# Shaping a minibinder against a MarR family regulator

A lone phenylalanine supplies the only aromatic ring in the target site, amid small, aliphatic, polar and charged neighbours. The target is a MarR family DNA-binding transcriptional regulator from Bacillota, and the binder is a helical miniprotein of 69 residues.

Target: MVNHNNAAPQENLSIMDSMVQLSFLVQGILNGVGAEYDVSIIQIRLFGILRDRELNMLQLAQYLGLDKSSITGLINRAERRGLVERSNSPHDRRVNYVKVTAEGRQIIQTVSSKIQHQIQAITDNLNEDERSQFIALASKMLLPSGRS

Starting binder: SLLQEMKDSLLQRARERNSEVAIKYIEDLFAVIEKEKDDGDDEEDLIRIYEPEFQFVRFYLKYYAGRNR

Predicted structure:
Amino acid sequence: MVNHNNAAPQENLSIMDSMVQLSFLVQGILNGVGAEYDVSIIQIRLFGILRDRELNMLQLAQYLGLDKSSITGLINRAERRGLVERSNSPHDRRVNYVKVTAEGRQIIQTVSSKIQHQIQAITDNLNEDERSQFIALASKMLLPSGRS
Amino acid sequence: SLLQEMKDSLLQRARERNSEVAIKYIEDLFAVIEKEKDDGDDEEDLIRIYEPEFQFVRFYLKYYAGRNR
């Protein structure tokens, strides 16, 4: 039986509704995996910023939108867990740089893999063609403006 | 605490709308925040850091969750 216009027993989601509900679901996965592996979302953001670089405390505060005392507390807790480490600048011993340890990198890799797996489970209801179509459409939506 | 009051209020609203998706989201979000608070992060800083997530779930509960179609 073909459903009438907007009379389907299932939701007819607008594009906005679809994007908002998917965003809510994806963020829920991030929160759940973070809680499961005892890694906070702020720590995940910290690791993302430090992925390929070492930063001082001022730079970290600016990137994270935190004041100096809050960033110091965050770094102290991450350091006690062995996830980051401090070192002195060779140019100024008063300047501390922060980098992710080997153990920290391993944990964030594990967390990222788990997140990817749970996101893939969301798409289990899609066949191969539908997944390809979704990726193609999402890619089009993410293209930057062509004008400068 | 202020975080606990916010959590309880959001959960009540999610239950009133019969939204299991919102309930799970709120529980997982606050589980993360509570661990950060237990690790010594300041409550006011946590509220500021997670304000976008709080606004997002409030928006979702108002316009999309449960019977609000």
């Amino acid at each position: 039986m073909v459903n009438h216009n907007n009379a389907a027993p299932q939701e007819n989601l607008s594009i906005m509704d679809s994007m908002v509900q998917l965003s809510f679901l994806v963020q829920g996965i991030l929160n759940g995996v973070g809680a499961e592996y005892d890694v906070s979302i702020i720590q995940i953001r910290l690791f993302g910023i430090l992925r390929d670089r070492e930063l001082n405390m001022l730079q970290l505060a600016q990137y994270l939108g935190l004041d100096k005392s809050s960033i110091t507390g965050l770094i102290n807790r991450a350091e006690r867990r062995g996830l980051v480490e401090r070192s002195n600048s060779p140019h100024d011993r008063r300047v501390n740089y922060v980098k992710v340890t080997a153990e920290g990198r391993q944990i964030i890799q594990t967390v990222s893999s788990k997140i990817q797996h749970q996101i893939q489970a969301i798409t289990d209801n899609l066949n191969e063609d539908e997944r390809s179509q979704f990726i193609a459409l999402a890619s089009k939506m993410l293209l930057p403006s062509g004008r400068s | 605490s202020l975080l606990q009051e916010m959590k309880d209020s959001l959960l009540q609203r999610a239950r009133e709308r019969n939204s299991e998706v919102a309930i799970k989201y709120i529980e997982d979000l606050f589980a993360v925040i509570e661990k950060e608070k237990d690790d010594g992060d300041d409550e006011e800083d946590l509220i500021r850091i997670y304000e976008p997530e709080f606004q997002f779930v409030r928006f979702y509960l108002k316009y999309y969750a449960g019977r609000n179609r």

Every verdict on binding comes from a computed assessment of a modelled complex, so neither structures nor outcomes are measured. Each design is made from, and compared with, the best so far, called the working design.

## Design 1

What does Phe56Ile do in the binder's third helix? Predicted binding stays about the same. The binder has no reliable placement with either side chain, so contacts offer no explanation. The starting sequence remains the working design.

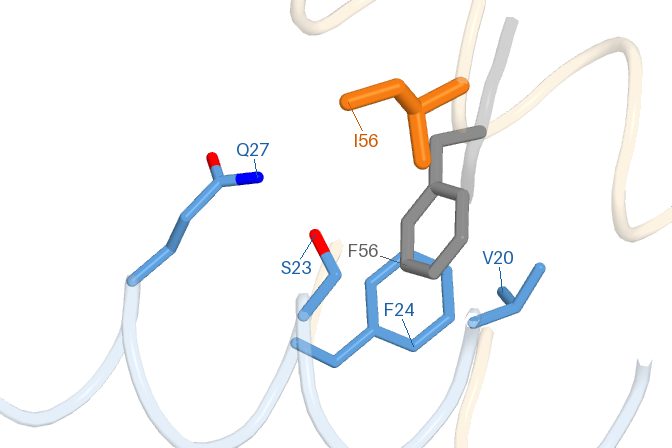
Phe56Ile with target Val20, Ser23, Phe24 and Gln27, showing the old side chain in gray, the new in orange and target residues in blue. In every panel, a dashed line is a polar contact in that particular model; the discussion ignores those that don't recur across predictions.

## Design 2

How does Glu36Lys, a charge reversal in the second helix, fare? It is predicted to weaken binding and is dropped. Placement remains uncertain, so no particular contact can be blamed.

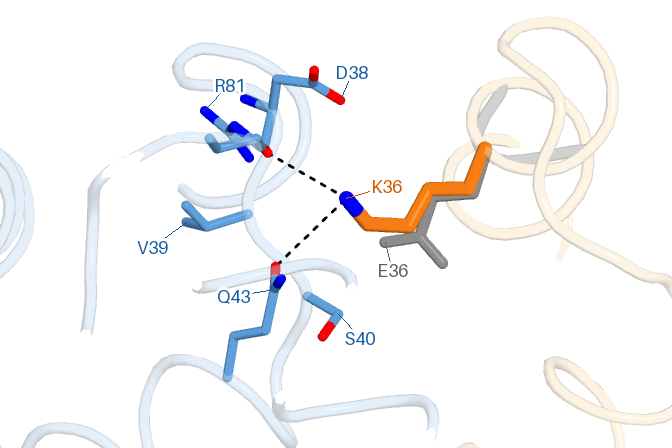
Glu36Lys near target Asp38, Ser40 and Arg81, with the old binder overlaid on the new pose.

## Design 3

What follows from Ile49Glu in the third helix? The mutation is predicted to strengthen binding. The previously unsettled binder now adopts a credible pose, with Glu49 against target Ile42 and Leu74 and salt-bridged to target Arg77. A side chain with a greasy stem and a polar tip plausibly suits this mixed patch. This becomes the working design.

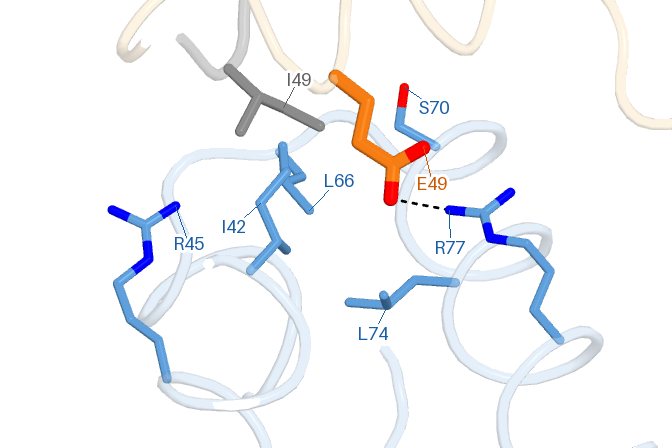
Ile49Glu with target Ile42, Leu74 and Arg77.

## Design 4

What happens with Lys35Ala in the second helix? Predicted binding weakens. Lys35 lies against target Asp38 and forms a salt bridge with it, whereas the alanine version cannot be placed reliably. The lysine's reach or charge probably helps seat the helix, and it stays.

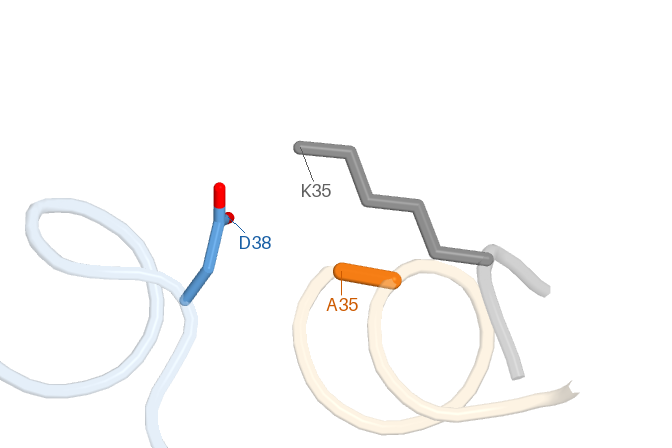
Lys35Ala with target Asp38.

## Design 5

How does Glu53Asn affect the third helix? It is predicted to weaken binding. Glu53 rests on target Ile41 and Ile42 and pairs with target Arg45. The shorter, neutral asparagine only grazes those isoleucines and target Gln27. Losing the salt bridge and packing apparently outweighs a new contact between binder Val57 and target Phe24, so Glu53 is retained.

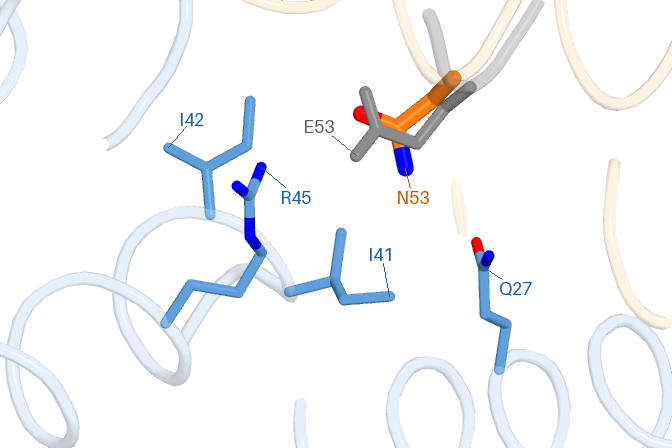
Glu53Asn with target Gln27, Ile41, Ile42 and Arg45.

## Design 6

Where does Glu49Gln leave the binder? Predicted binding is essentially unchanged. Glutamine keeps target Leu74, loses target Ile42, and exchanges the salt bridge to target Arg77 for a hydrogen bond. Elsewhere, binder Arg67 pairs with target Asp17. A neutral polar partner for Arg77 seems sufficient, though that distant gain may compensate. The working design keeps Glu49.

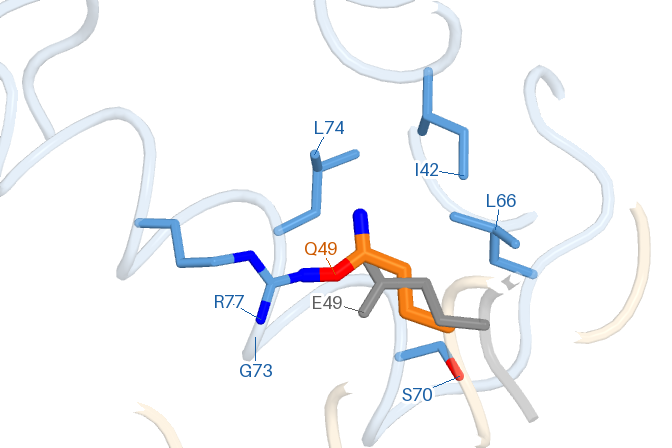
Glu49Gln with target Ile42, Leu74 and Arg77.

## Design 7

What comes of Asp28Tyr in the second helix? It is predicted to weaken binding sharply and is discarded. Binder Asp28 nestles against target Asn31, Gly32 and Ala35, but with tyrosine no dependable pose emerges. Glycine and alanine let helices approach closely, probably leaving too little room for a ring.

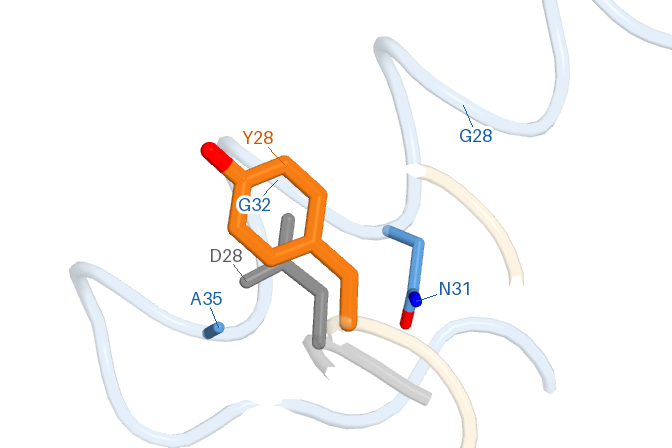
Asp28Tyr with target Asn31, Gly32 and Ala35.

## Design 8

What is the effect of Tyr25Gln, a turn earlier in that helix? Predicted binding holds about level. Binder Tyr25 covers target Phe24, Gln27, Gly28 and Asn31, with a backbone hydrogen bond to Asn31. Glutamine gives up Asn31 but keeps the rest and hydrogen-bonds to the Phe24 backbone, while binder Tyr50 loses target Ser40 and Ile42. A ring appears optional here, but with no gain, Tyr25 stays.

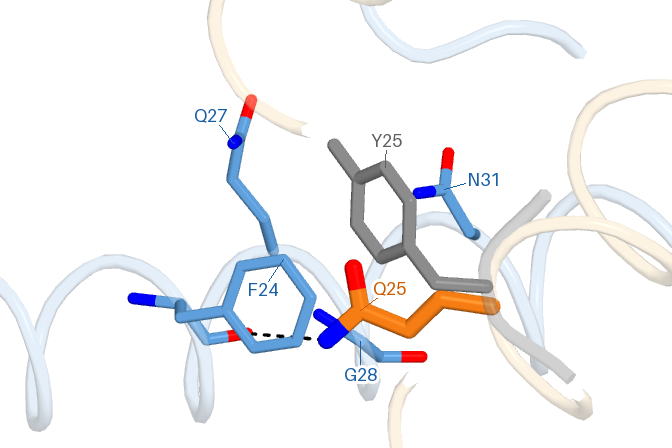
Tyr25Gln with target Phe24, Gln27, Gly28 and Asn31.

## Design 9

How does the binder respond to Asp28Gly? The mutation is predicted to weaken binding, so aspartate remains. Glycine merely brushes target Asn31 and Ala35 and loses target Gly32. This spot seems to need some filling, and glycine may also loosen the helix.

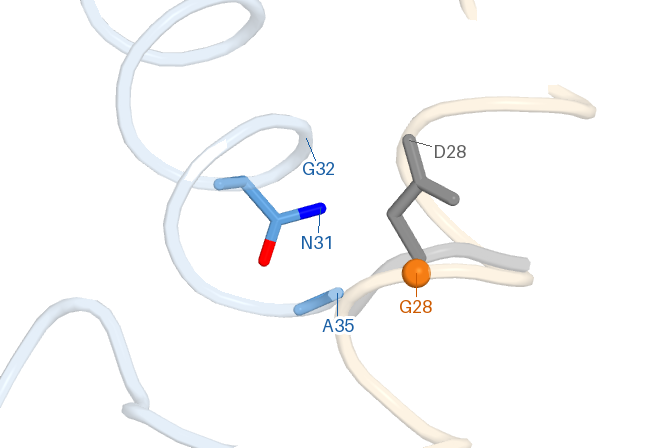
Asp28Gly with target Asn31, Gly32 and Ala35.

## Design 10

What does Tyr25Arg bring? Predicted binding weakens, and the mutation is dropped. Arginine lies along target Phe24, Gln27 and Asn31 and hydrogen-bonds to the latter two, but misses target Gly28, which tyrosine and glutamine both cover. That gap, or the cost of confining a charge on a neutral surface, may explain the decline.

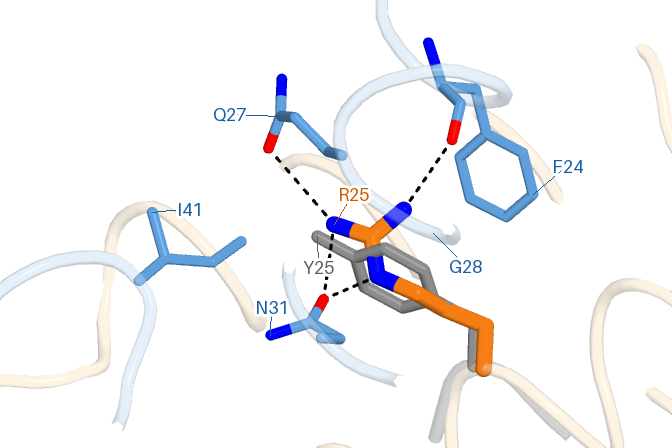
Tyr25Arg with target Phe24, Gln27, Gly28 and Asn31.

## Design 11

How does Glu49Tyr compare? It is predicted to weaken binding. Tyrosine leans on target Ser70 and Arg77 and hydrogen-bonds to the backbone of target Ser70 and Leu74. However, the salt bridge disappears, and neither this residue nor binder Tyr50 now rests on target Ile42. Glutamate and glutamine probably suit Arg77 better because both offer it a polar bond. Glu49 stays.

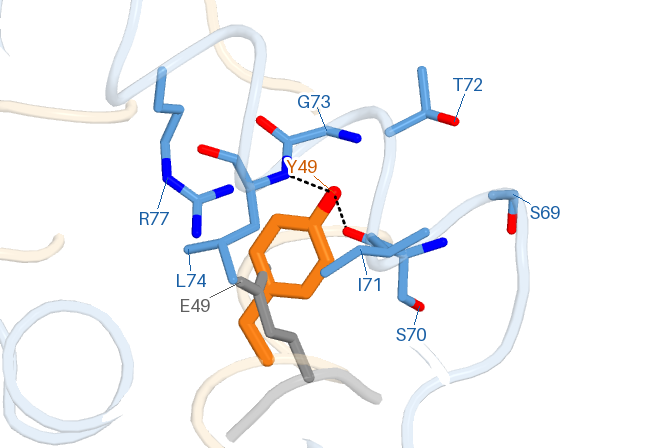
Glu49Tyr with target Ser70, Leu74 and Arg77.

## Design 12

What happens with Leu29Arg in the second helix? Predicted binding weakens greatly, and the binder no longer settles convincingly. Leu29 only skims target Asn31, too little contact to explain the loss. It may instead support the binder's own fold, where a charge would be costly. Leucine is kept.

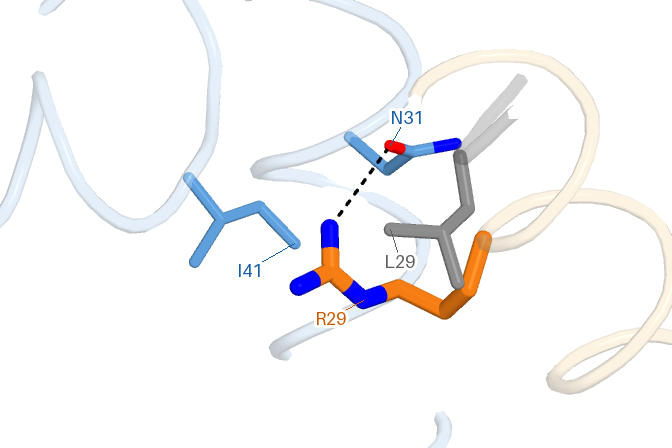
Leu29Arg with target Asn31 and Ile41.

## Design 13

What does Asp39Glu do at the end of the second helix? It makes little difference to predicted binding and is not adopted. Binder Asp39 just reaches target Arg80, and glutamate makes no consistent contact, suggesting a peripheral position.

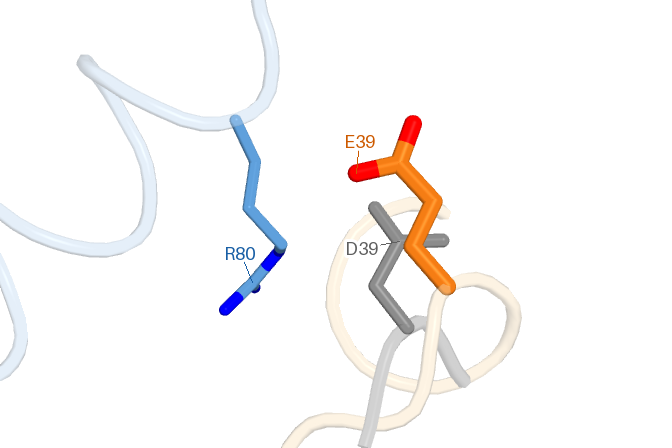
Asp39Glu with target Arg80.

## Design 14

What results from Tyr25Phe? Binding is predicted to stay much the same. Phenylalanine preserves the contacts with target Phe24, Gln27, Gly28 and Asn31, including the backbone hydrogen bond, so the hydroxyl seems dispensable. Elsewhere, binder Arg67 pairs with target Asp17, while binder Tyr50 and Glu53 lose target Ile42 and Ile41, respectively. The working design is unchanged.

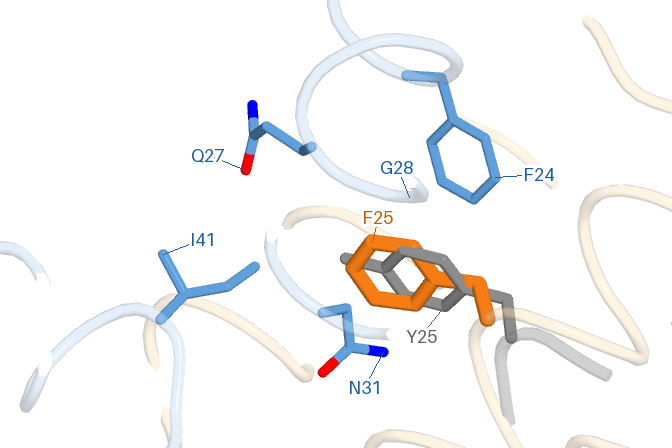
Tyr25Phe with target Phe24, Gln27, Gly28 and Asn31.

## Design 15

How does Asp28Phe fare? It is predicted to weaken binding severely and is rejected. Aspartate's fit against target Asn31, Gly32 and Ala35 gives way to an uncertain pose. Since tyrosine does likewise, ring bulk is the likely problem.

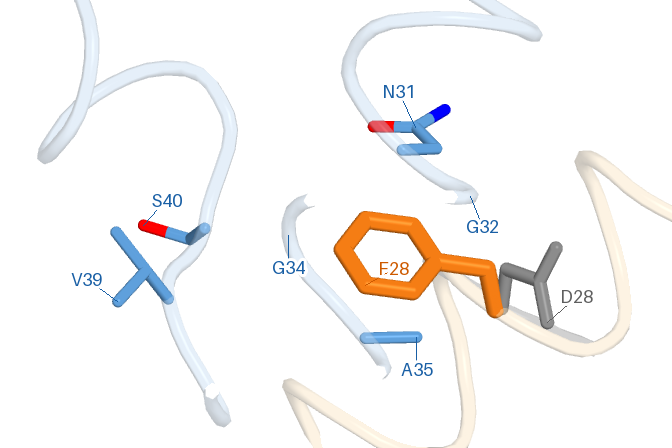
Asp28Phe with target Asn31, Gly32 and Ala35.

## Design 16

What does Phe56Tyr change? It is predicted to strengthen binding and joins the working design. Binder Phe56 sits against target Ser23, Phe24 and Gln27. Tyrosine keeps the packing with Phe24 and Gln27 and adds hydrogen bonds to Ser23 and to the backbone of Ser23 and Phe24. The hydroxyl plausibly anchors an already well-placed ring. The earlier isoleucine test, lacking a settled pose, says little about this fit.

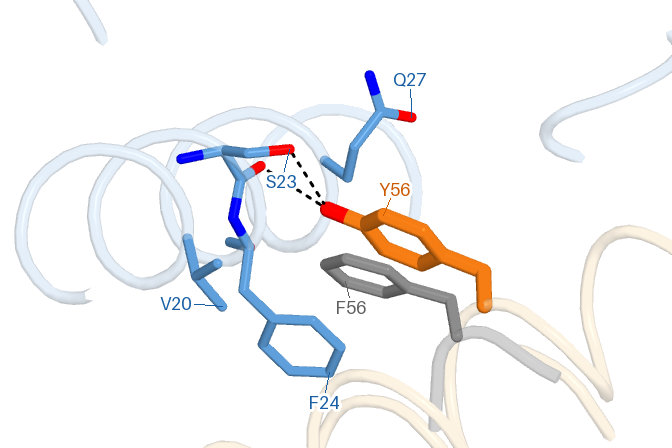
Phe56Tyr with target Ser23, Phe24 and Gln27.

## Design 17

Where does Leu29Phe lead? Predicted binding hardly moves, so leucine stays. Both side chains only graze target Asn31, though binder Tyr64 gains a backbone hydrogen bond with target Gln21. Tolerating phenylalanine but not arginine suggests that this position prefers a hydrophobic residue.

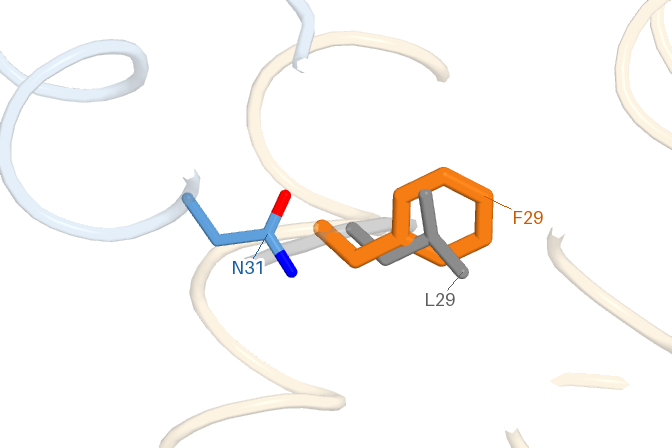
Leu29Phe with target Asn31.

## Design 18

What does Val21Arg do early in the second helix? The mutation is predicted to strengthen binding and is kept. Valine contacts target Phe24, and arginine extends to target Leu25 as well, suggesting that its long stem is useful. Binder Tyr60 now rests on target Gln21, with which binder Tyr64 trades packing for a backbone hydrogen bond. These shifts may also contribute, even as binder Lys35 loses its salt bridge to target Asp38.

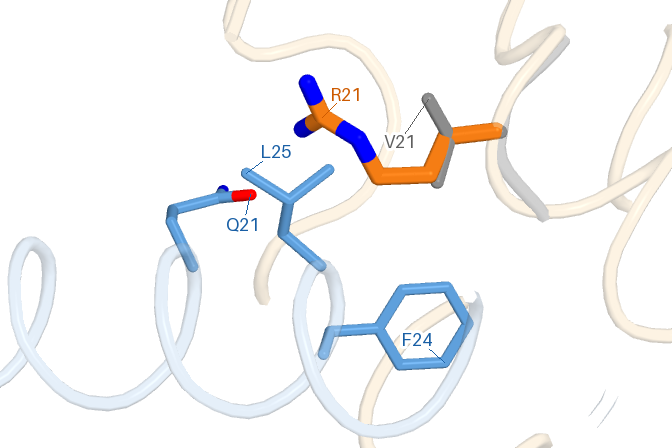
Val21Arg with target Gln21, Phe24 and Leu25.

## The resulting binder

The best design overall is Ile49Glu+Phe56Tyr+Val21Arg. It has a confidently modelled interface and is predicted to bind far more strongly than the start.

Final binder: SLLQEMKDSLLQRARERNSERAIKYIEDLFAVIEKEKDDGDDEEDLIREYEPEFQYVRFYLKYYAGRNR

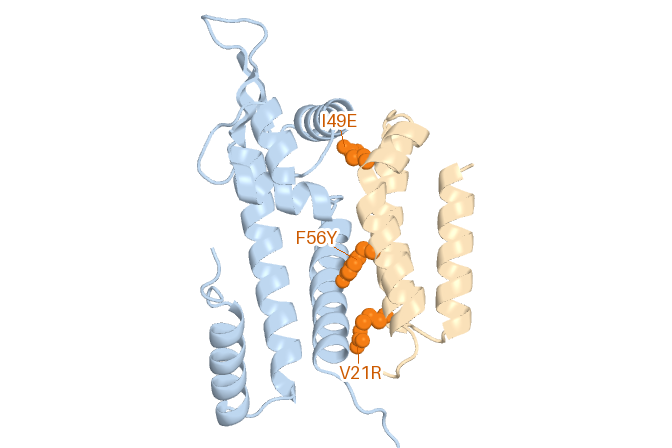
The final complex, with the target pale blue, the binder pale orange and side chains that differ from the start as orange spheres.

## What this target wants

Around target Phe24, the predictions favor broad packing from binder positions 21, 25, 56 and 60. Arginine outperforms valine at 21. At 25, tyrosine, phenylalanine and glutamine serve similarly. At 56, tyrosine is preferred, although its added hydrogen bonds are not evident in the final model.

Near target Ile41, Ile42, Arg45 and Arg77, they favor long, polar side chains: glutamate at binder position 53 and glutamate or glutamine at 49. Binder Glu36 and Asp41 also pair with Arg77 in the final model. Further contacts, untested by mutation, include binder Val32 and Tyr50 beside target Ser40, and salt bridges from binder Arg48 and Arg67 to target Asp67 and Asp17, respectively.

Along the second helix, the predictions favor a compact side chain such as aspartate at 28, a hydrophobic one at 29, and lysine at 35 against target Asp38, even without a lasting salt bridge. They disfavor rings or glycine at 28, arginine at 25 or 29, alanine at 35, lysine at 36, isoleucine or tyrosine at 49, and asparagine at 53.